# Mutating a minibinder against a bacterial YCII-related domain-containing protein

Target, a bacterial YCII-related domain-containing protein: MARAQLLQFIYTLEPVRPEVVTDPNVWTEKDEQTFQRHWAYLSKATEEGIVILAGRAQDGQGPAICVFEAKSEAEARTFMESDPFVAEGFARARLHPFRVALQRKQKI

Starting design, a 77-residue minibinder: DEEIEEKIIRVIEAALRDGEPRSLELEGRTYEVKPENPRKYVMFFLMAFLYGSENYEEIVRRMRRRLRRLLRRFRRR

In silico complex, binder last:
Amino acid sequence: MARAQLLQFIYTLEPVRPEVVTDPNVWTEKDEQTFQRHWAYLSKATEEGIVILAGRAQDGQGPAICVFEAKSEAEARTFMESDPFVAEGFARARLHPFRVALQRKQKI
Amino acid sequence: DEEIEEKIIRVIEAALRDGEPRSLELEGRTYEVKPENPRKYVMFFLMAFLYGSENYEEIVRRMRRRLRRLLRRFRRR
């Protein structure tokens, strides 16, 4: 009946092998496939409105992040652990409760 | 983004054509592109530089198509 309010969460992704961020020559075929599934996972979740923002640092050292909504921490953890980067061992993830404090208006 | 896409495709083409590693400079970093397994370079550069582009899915599809044509041209085995 009444829709429960959604909570907001962030998870960070840190590659298990840091060199994959800066050196394409260490990528394996498995890495390529995992990335394709990861992109599809987050793209669909963003299209559905679950993910508020996903991005990554461009300096090869900073984190990748996903800011998203879930009904509970348990559901948030399931969402994070279902990310192919996490599920297939490409990256370690850490989940935190989060609040989007400010967000700019969309520009044209 | 089109400029980045073109640079990536051209270095892969050069590496495949010559059978030797070739260098690509993007945003102040230099990357070595080897002629073996060029799909990983496409995926790496998509992740590193083109992820989040407005037309990302179109770029991915186009780059995969362009790579397939290069592989047919230079990998006749």
């Amino acid at each position: 009946m009444a829709r429960a309010q959604l909570l907001q969460f962030i998870y960070t992704l840190e590659p298990v092998r840091p060199e994959v961020v800066t050196d394409p020559n260490v990528w394996t075929e498995k890495d390529e496939q995992t990335f394709q599934r990861h992109w599809a996972y987050l793209s669909k979740a963003t299209e559905e409105g679950i993910v508020i923002l996903a991005g990554r640092a461009q300096d090869g050292q900073g984190p990748a992040i996903c800011v998203f909504e879930a009904k509970s921490e348990a559901e948030a953890r399931t969402f994070m652990e279902s990310d192919p980067f996490v599920a297939e061992g490409f990256a370690r993830a850490r989940l935190h409760p989060f609040r989007v404090a400010l967000q700019r208006k969309q520009k044209i | 983004d089109e400029e980045i896409e073109e640079k990536i495709i051209r270095v892969i083409e050069a590496a495949l054509r010559d059978g030797e590693p070739r260098s690509l400079e993007l945003e102040g970093r230099t990357y070595e592109v080897k002629p073996e397994n060029p799909r990983k370079y496409v995926m790496f550069f998509l992740m590193a530089f083109l992820y989040g582009s407005e037309n990302y899915e179109e770029i991915v599809r186009r780059m995969r198509r362009r790579l397939r044509r290069l592989l047919r041209r230079f990998r006749r085995r």

The site combines a nonpolar surface, formed by target Val21, Pro24, Trp27, Phe35 and Trp39, with polar groups from target Asn25, Glu32, Gln36 and Arg56. The binder meets it mainly through helix 2, using Lys40, Tyr41, Met43, Phe44 and Met47, with further contacts from strand 2, a loop and helix 3.

All structures and binding changes are computed predictions, not laboratory measurements. Every mutation is in the binder, and each variant is built from and compared with the best design so far.

## 1. Phe44→Ile

Phe44→Ile ranks lower than the starting design and is dropped. In helix 2, the phenylalanine rests against target Val21, Thr22, Pro24 and Trp27. The variant has no reliable modelled placement, so its contacts are unknown, but the smaller, branched isoleucine may cover this patch less well than a ring.

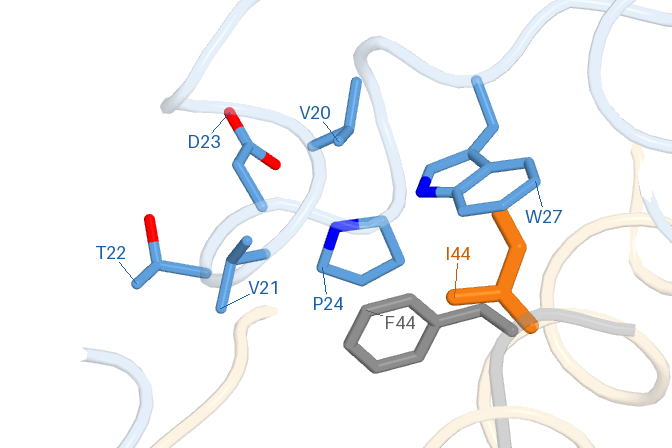
Phe44→Ile near target Val21, Pro24 and Trp27, with the old side chain gray, the new one orange and target residues blue. Throughout, dashed lines are the polar contacts of just the one model drawn; the text goes by what most predictions agree on, which may be fewer bonds.

## 2. Arg29→Lys + Arg39→Pro + Phe44→Tyr

Predicted binding is about the same with Arg29→Lys + Arg39→Pro + Phe44→Tyr, and the starting design stays. Tyr44 retains most of the ring's packing and hydrogen-bonds to the backbone of target Val21. On strand 2, Lys29 lacks arginine's bond to the backbone of target Asp59, while position 39 still only grazes target Glu32. Backbone bonds from binder Lys40 and Met47 also disappear, so gains and losses may cancel.

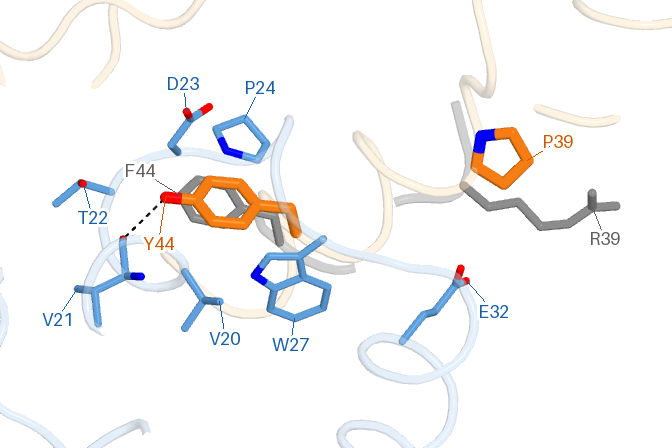
Phe44→Tyr and Arg39→Pro with target Val21, Pro24, Trp27 and Glu32.

## 3. Gly52→Met

Gly52→Met leaves the ranking essentially unchanged and is not kept. The loop glycine skims target Trp39, whereas methionine reaches target Ala54. Binder Ala48 gains a backbone hydrogen bond to target Gln58, but binder Tyr31 and Lys40 lose contacts, which suggests a trade between parts of the interface.

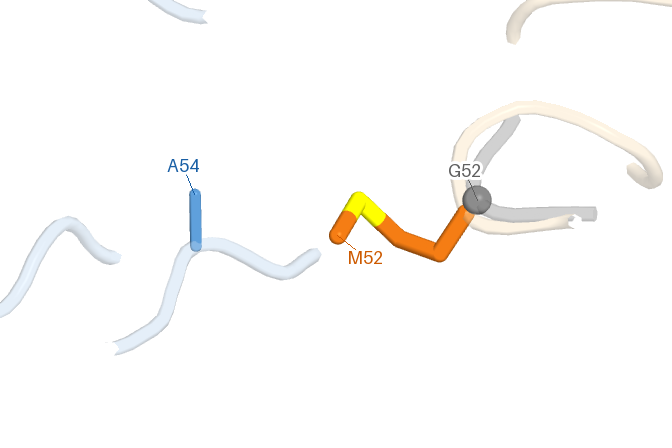
Gly52→Met beside target Ala54.

## 4. Arg39→Lys + Lys40→Thr

Arg39→Lys + Lys40→Thr ranks about level with the starting design, which is retained. Position 39 remains marginal to the interface. Thr40 still lies against target Trp27 but lacks lysine's hydrogen bonds to target Asn25 and Glu32, so those bonds seem to contribute little in this design.

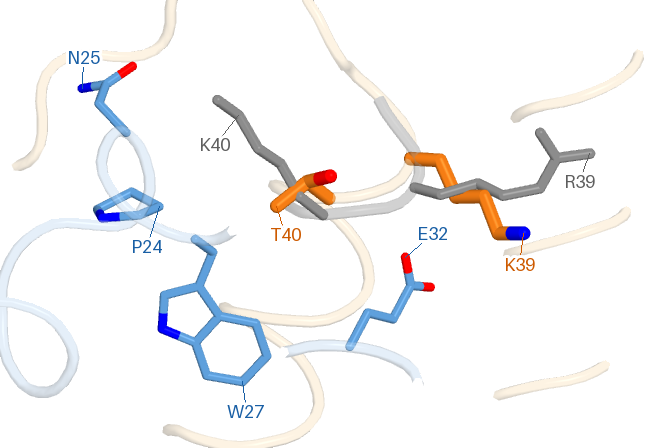
Lys40→Thr and Arg39→Lys near target Asn25, Trp27 and Glu32.

## 5. Met47→Phe

The Met47→Phe variant is expected to be a stronger binder and becomes the best design so far. Methionine at this helix 2 position touches target Trp27 and Phe35, and its backbone hydrogen-bonds to target Arg56. Phenylalanine keeps these contacts and extends the packing to target Val21, Arg56, Phe85 and Phe90. The broad, rigid ring probably fills an aromatic pocket more completely, outweighing the hydrogen bonds that binder Lys40 loses.

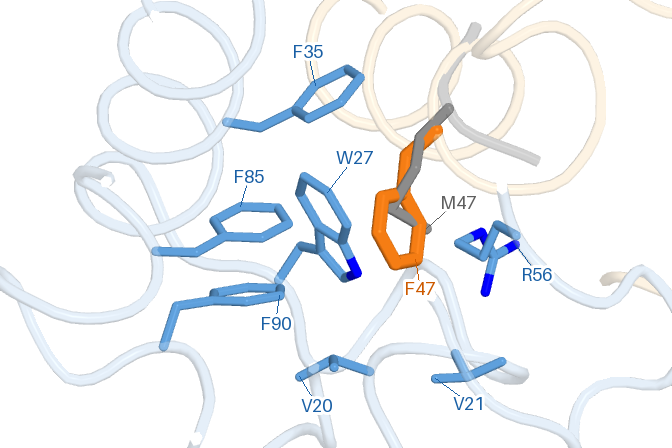
Met47→Phe among target Val21, Trp27, Phe35, Arg56, Phe85 and Phe90.

## 6. Lys40→Arg

Lys40→Arg ranks higher and is carried forward. In the Phe47 design, the lysine simply leans on target Trp27. Arginine instead hydrogen-bonds to the side chain and backbone of target Asn25, and its own backbone bonds to target Glu32. Its guanidinium group can donate hydrogen bonds in several directions, which plausibly suits this polar edge.

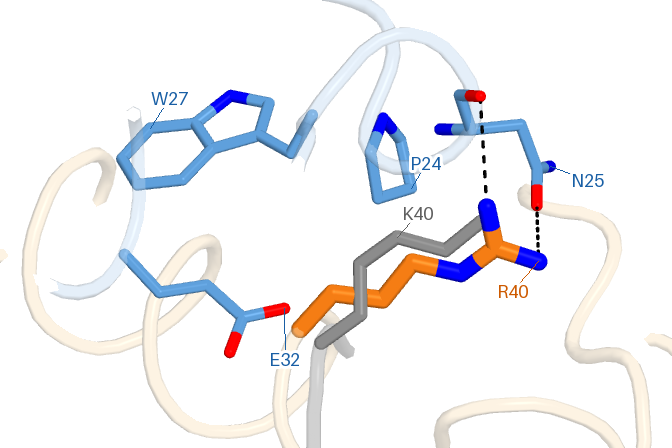
Lys40→Arg with target Pro24, Asn25, Trp27 and Glu32.

## 7. Lys34→Thr

With Lys34→Thr, predicted binding is far weaker, and the mutation is discarded. The loop lysine makes only glancing contact with target Asn25, and the variant cannot be placed on the target with confidence. So small a contact does not explain the loss; a short, branched residue may alter the loop's shape.

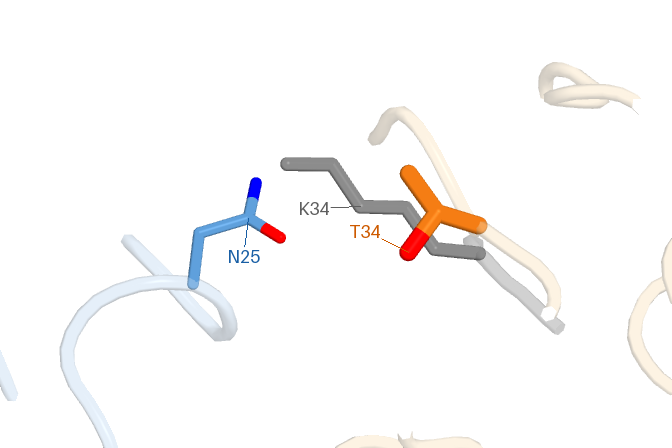
Lys34→Thr beside target Asn25.

## 8. Lys34→Arg

Lys34→Arg makes no clear difference to the ranking, so lysine stays. Arginine sits more fully against target Asn25 without apparent benefit. Taken with the threonine result, this suggests that the loop accepts either long, flexible, positively charged side chain.

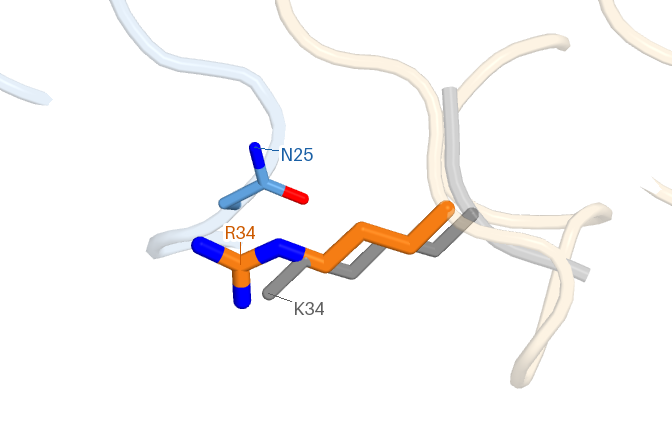
Lys34→Arg beside target Asn25.

## 9. Arg39→Gln + Arg40→Tyr

Arg39→Gln + Arg40→Tyr ranks far lower and is rejected. In the best design so far, Arg39 forms a salt bridge with target Glu32, and Arg40 hydrogen-bonds to target Asn25 and Glu32. No dependable arrangement emerges for the variant. Removing both positive charges beside an acidic target residue is a plausible cause, although the mutations' effects cannot be separated.

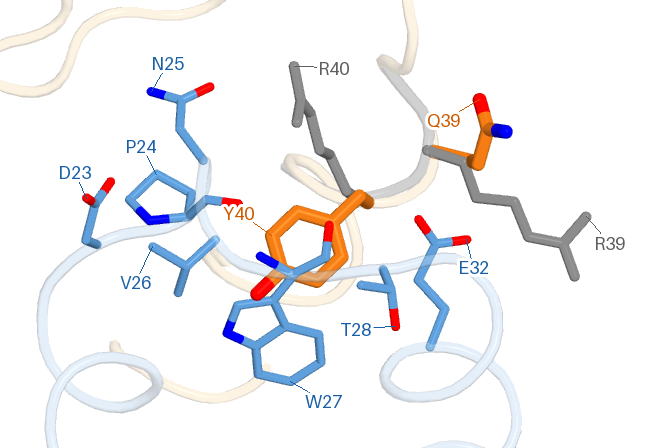
Arg40→Tyr and Arg39→Gln, overlaid on the earlier design's pose, near target Asn25, Trp27 and Glu32.

## 10. Arg29→His + Arg40→Glu + Phe44→Met

Arg29→His + Arg40→Glu + Phe44→Met is expected to give a far weaker binder and is set aside. Arg29 only brushes target Gln58 and Asp59, but Arg40 bonds to target Asn25, and Phe44 covers target Val21 through Pro24 as well as Trp27. The variant's placement is uncertain. A negative charge near target Glu32 and the loss of the ring could both contribute.

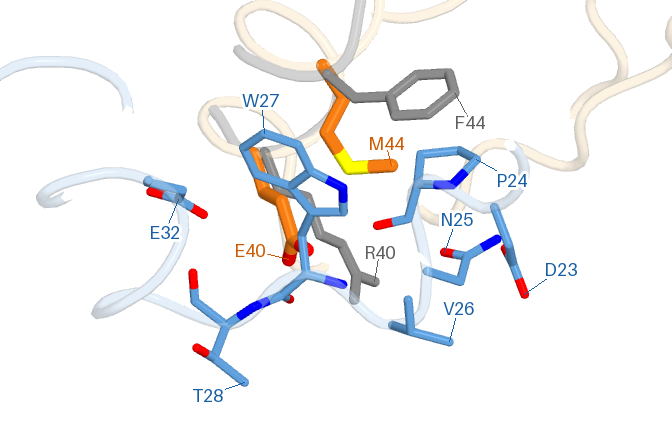
Phe44→Met and Arg40→Glu, overlaid on the earlier design's pose, near target Pro24, Asn25, Trp27 and Glu32.

## 11. Met43→Tyr + Phe44→Trp

Predicted binding is stronger with Met43→Tyr + Phe44→Trp, and both mutations are kept. Tyr43 stays against target Glu32 and Gln36 but gives up methionine's contacts with target Trp27 and Phe35. Trp44 preserves the phenylalanine's packing and adds a hydrogen bond to the backbone of target Val20. Each new ring carries a polar group, which may suit a boundary between nonpolar and polar surface; neither can be credited alone.

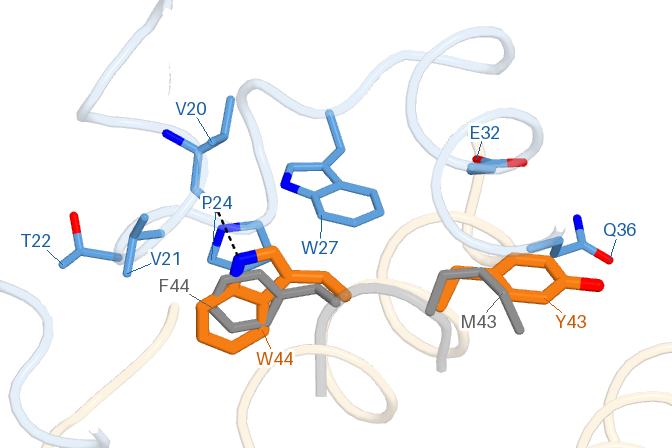
Phe44→Trp and Met43→Tyr with target Val20, Pro24, Trp27, Glu32 and Gln36.

## 12. Thr30→Arg + Ala48→Val + Leu50→Val

Thr30→Arg + Ala48→Val + Leu50→Val ranks higher and becomes the best design so far. In helix 2, Val48 keeps alanine's backbone bond to target Arg56 and adds packing against target Val21. Binder Trp44 shifts its hydrogen bond from the backbone of target Val20 to that of Val21 and loses some packing. Positions 30 and 50 have no persistent target contact before or after. The added nonpolar bulk at 48 may help, but indirect effects of the other mutations remain possible.

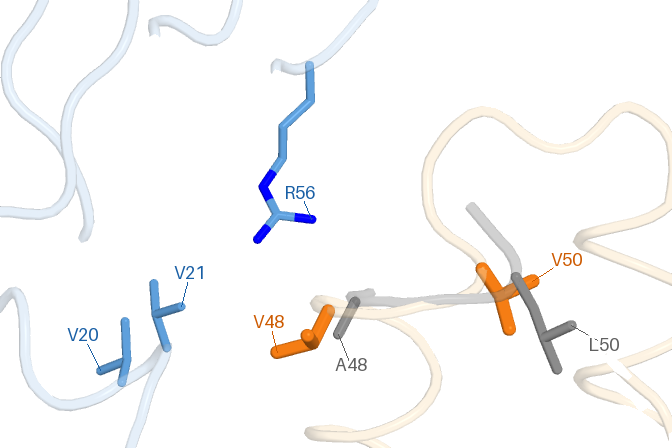
Ala48→Val and Leu50→Val with target Val20, Val21 and Arg56.

## 13. Asn37→Arg + Arg40→Ile + Val48→Tyr

Asn37→Arg + Arg40→Ile + Val48→Tyr makes predicted binding far weaker and is not adopted. Loop residue Arg37 gains a hydrogen bond to the backbone of target Trp27, and Tyr48 reaches the backbones of target Gln58 and Gly60. However, Ile40 touches target Glu32 in place of bonding to Asn25, and binder positions 47 and 48 lose their backbone bonds to target Arg56. The bulky tyrosine may displace helix 2, and the new contacts apparently cannot replace the old ones.

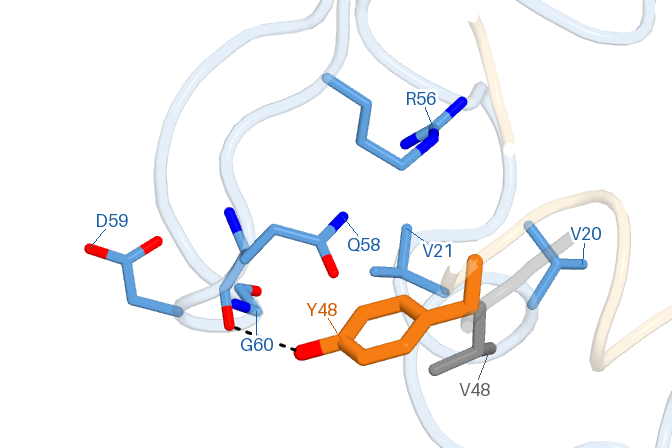
Val48→Tyr near target Val21, Arg56, Gln58 and Gly60.

## 14. Arg39→Gln + Tyr41→Lys

The variant carrying Arg39→Gln + Tyr41→Lys ranks lower and is dropped. Gln39 replaces the salt bridge to target Glu32 with a hydrogen bond. Lys41 still lies along target Pro24 and Asn25 but lacks tyrosine's hydrogen bond to the latter, and binder Arg40 also loses its bond there. Weaker charge pairing and a looser hold on target Asn25 may both matter.

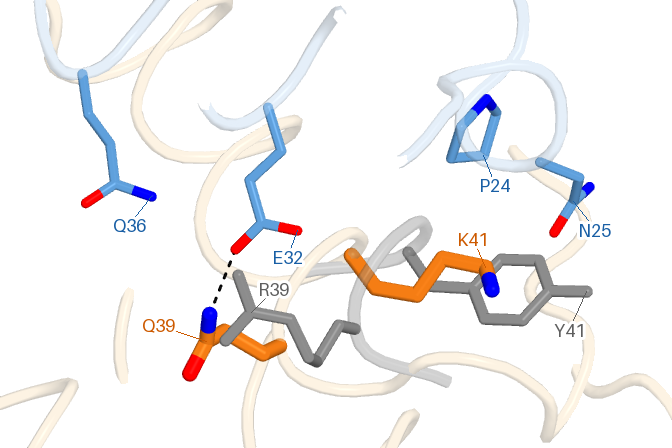
Tyr41→Lys and Arg39→Gln with target Pro24, Asn25, Glu32 and Gln36.

## 15. Arg39→Ile

Arg39→Ile is expected to yield a weaker binder, so arginine remains. Isoleucine cannot form the salt bridge and scarcely reaches target Glu32, and binder Phe47 loses its backbone bond to target Arg56. The charge pair therefore appears useful. Proline and lysine may be tolerated in variants 2 and 4 because the starting design has no such bridge to lose.

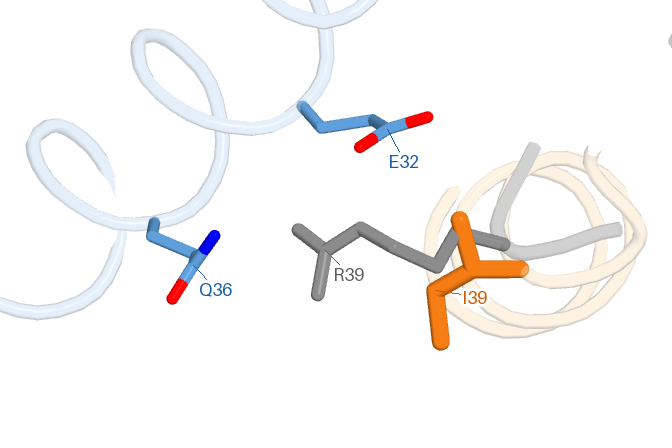
Arg39→Ile near target Glu32 and Gln36.

## 16. Val60→Ala

Val60→Ala ranks higher and is carried forward. Neither residue at this helix 3 position keeps contact with the target, so the contacts do not explain the gain. Alanine generally favors helices more than valine does, and it might stabilize the fold or let the helices settle differently.

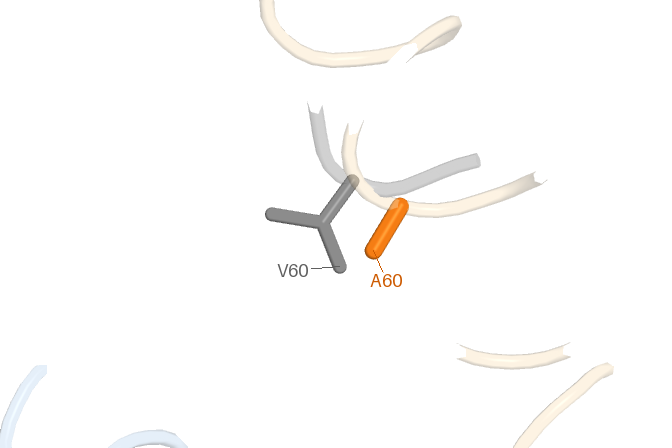
Val60→Ala, with no target residue close enough to be drawn.

## 17. Lys34→Thr + Tyr41→Thr + Tyr56→Leu

Predicted binding is far weaker with Lys34→Thr + Tyr41→Thr + Tyr56→Leu, and none is retained. Thr34, like lysine, hardly meets target Asn25. Thr41 loses tyrosine's contacts with target Asn25 and only skims Pro24. In helix 3, Leu56 keeps target Trp39 but no longer reaches Phe35, and binder Glu57 loses its bond to that tryptophan. Lys34→Thr alone is very costly in variant 7, so the lost rings need not account for the whole decline.

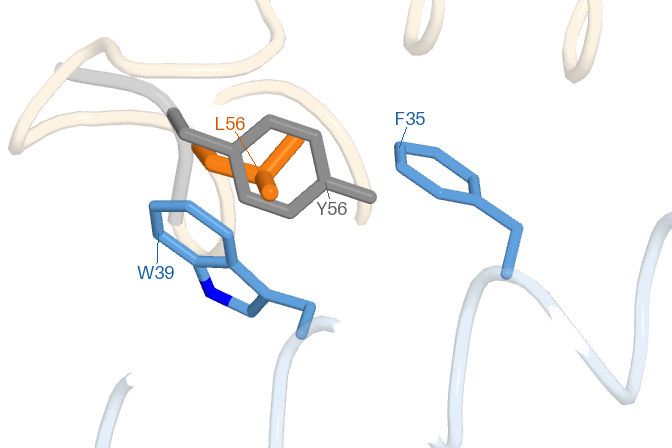
Tyr56→Leu beside target Phe35 and Trp39.

## 18. Tyr51→Ala + Asn55→Asp

Tyr51→Ala + Asn55→Asp ranks about the same as the best design so far, which stays in place. Loop residue Tyr51 contacts target Phe35, His38, Trp39 and Arg56, with a hydrogen bond to the histidine; alanine keeps only Phe35. Position 55 has no lasting target contact in either form. Binder Leu46 gains packing against target Phe35 and may partly compensate for the missing ring.

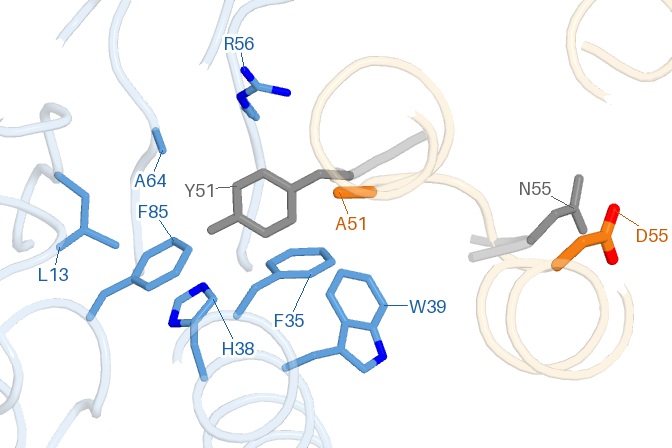
Tyr51→Ala and Asn55→Asp with target Phe35, His38, Trp39 and Arg56.

## 19. Lys7→Arg + Lys34→Arg + Tyr51→Ala

Lys7→Arg + Lys34→Arg + Tyr51→Ala leaves predicted binding roughly unchanged and is not kept. Position 7, in helix 1, forms no stable target contact, and Arg34 again sits closer against target Asn25. Ala51 again touches only target Phe35, supporting the inference that the tyrosine matters less than its broad footprint suggests.

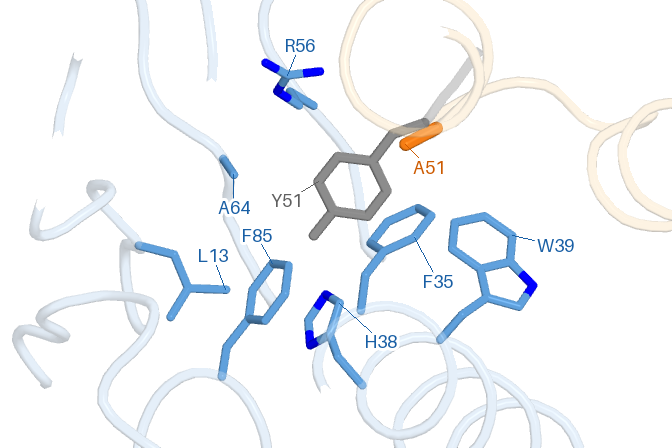
Tyr51→Ala near target Phe35, His38, Trp39 and Arg56.

## The final design

The overall best is variant 16, which ranks far higher than the starting design and has a confidently predicted interface. It carries Thr30→Arg + Lys40→Arg + Met43→Tyr + Phe44→Trp + Met47→Phe + Ala48→Val + Leu50→Val + Val60→Ala.

Final sequence: DEEIEEKIIRVIEAALRDGEPRSLELEGRRYEVKPENPRRYVYWFLFVFVYGSENYEEIARRMRRRLRRLLRRFRRR

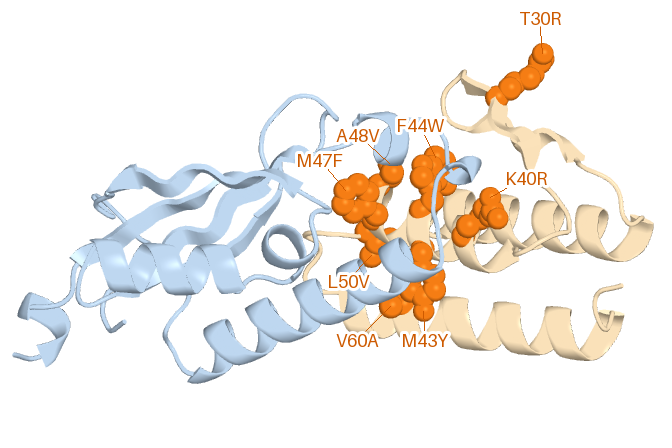
The final complex, with the target pale blue, the binder pale orange and side chains that differ from the start as orange spheres.

## What the target wants from a binder

The predictions favor an aromatic face on binder helix 2. Phe47 has the clearest support, occupying the pocket of target Trp27, Phe35, Phe85 and Phe90. Position 44 suits a ring over target Pro24 and Trp27, with tryptophan also bonding to the target backbone. Tyr43 against target Gln36 and a compact Val48 against target Val21 belong to favored combinations, although neither is tested alone.

At the polar edge, the predictions favor binder Arg39 paired with target Glu32, and binder Arg40 and Tyr41 hydrogen-bonded to target Asn25. Binder Tyr56 and Glu57 cover target Trp39, though their separate value is unknown, while binder Tyr51 appears replaceable by alanine. Positions with little or no contact also matter: lysine or arginine suits 34, and alanine is preferred to valine at 60.

The predictions disfavor threonine at binder position 34 and isoleucine at 39 or 44. They also disfavor the combinations that replace Arg40 with tyrosine, glutamate or isoleucine, remove Tyr41, or put tyrosine at 48. Extra contacts alone are a poor guide, and the favored design fills the aromatic pocket while keeping its links to target Asn25, Glu32 and Arg56.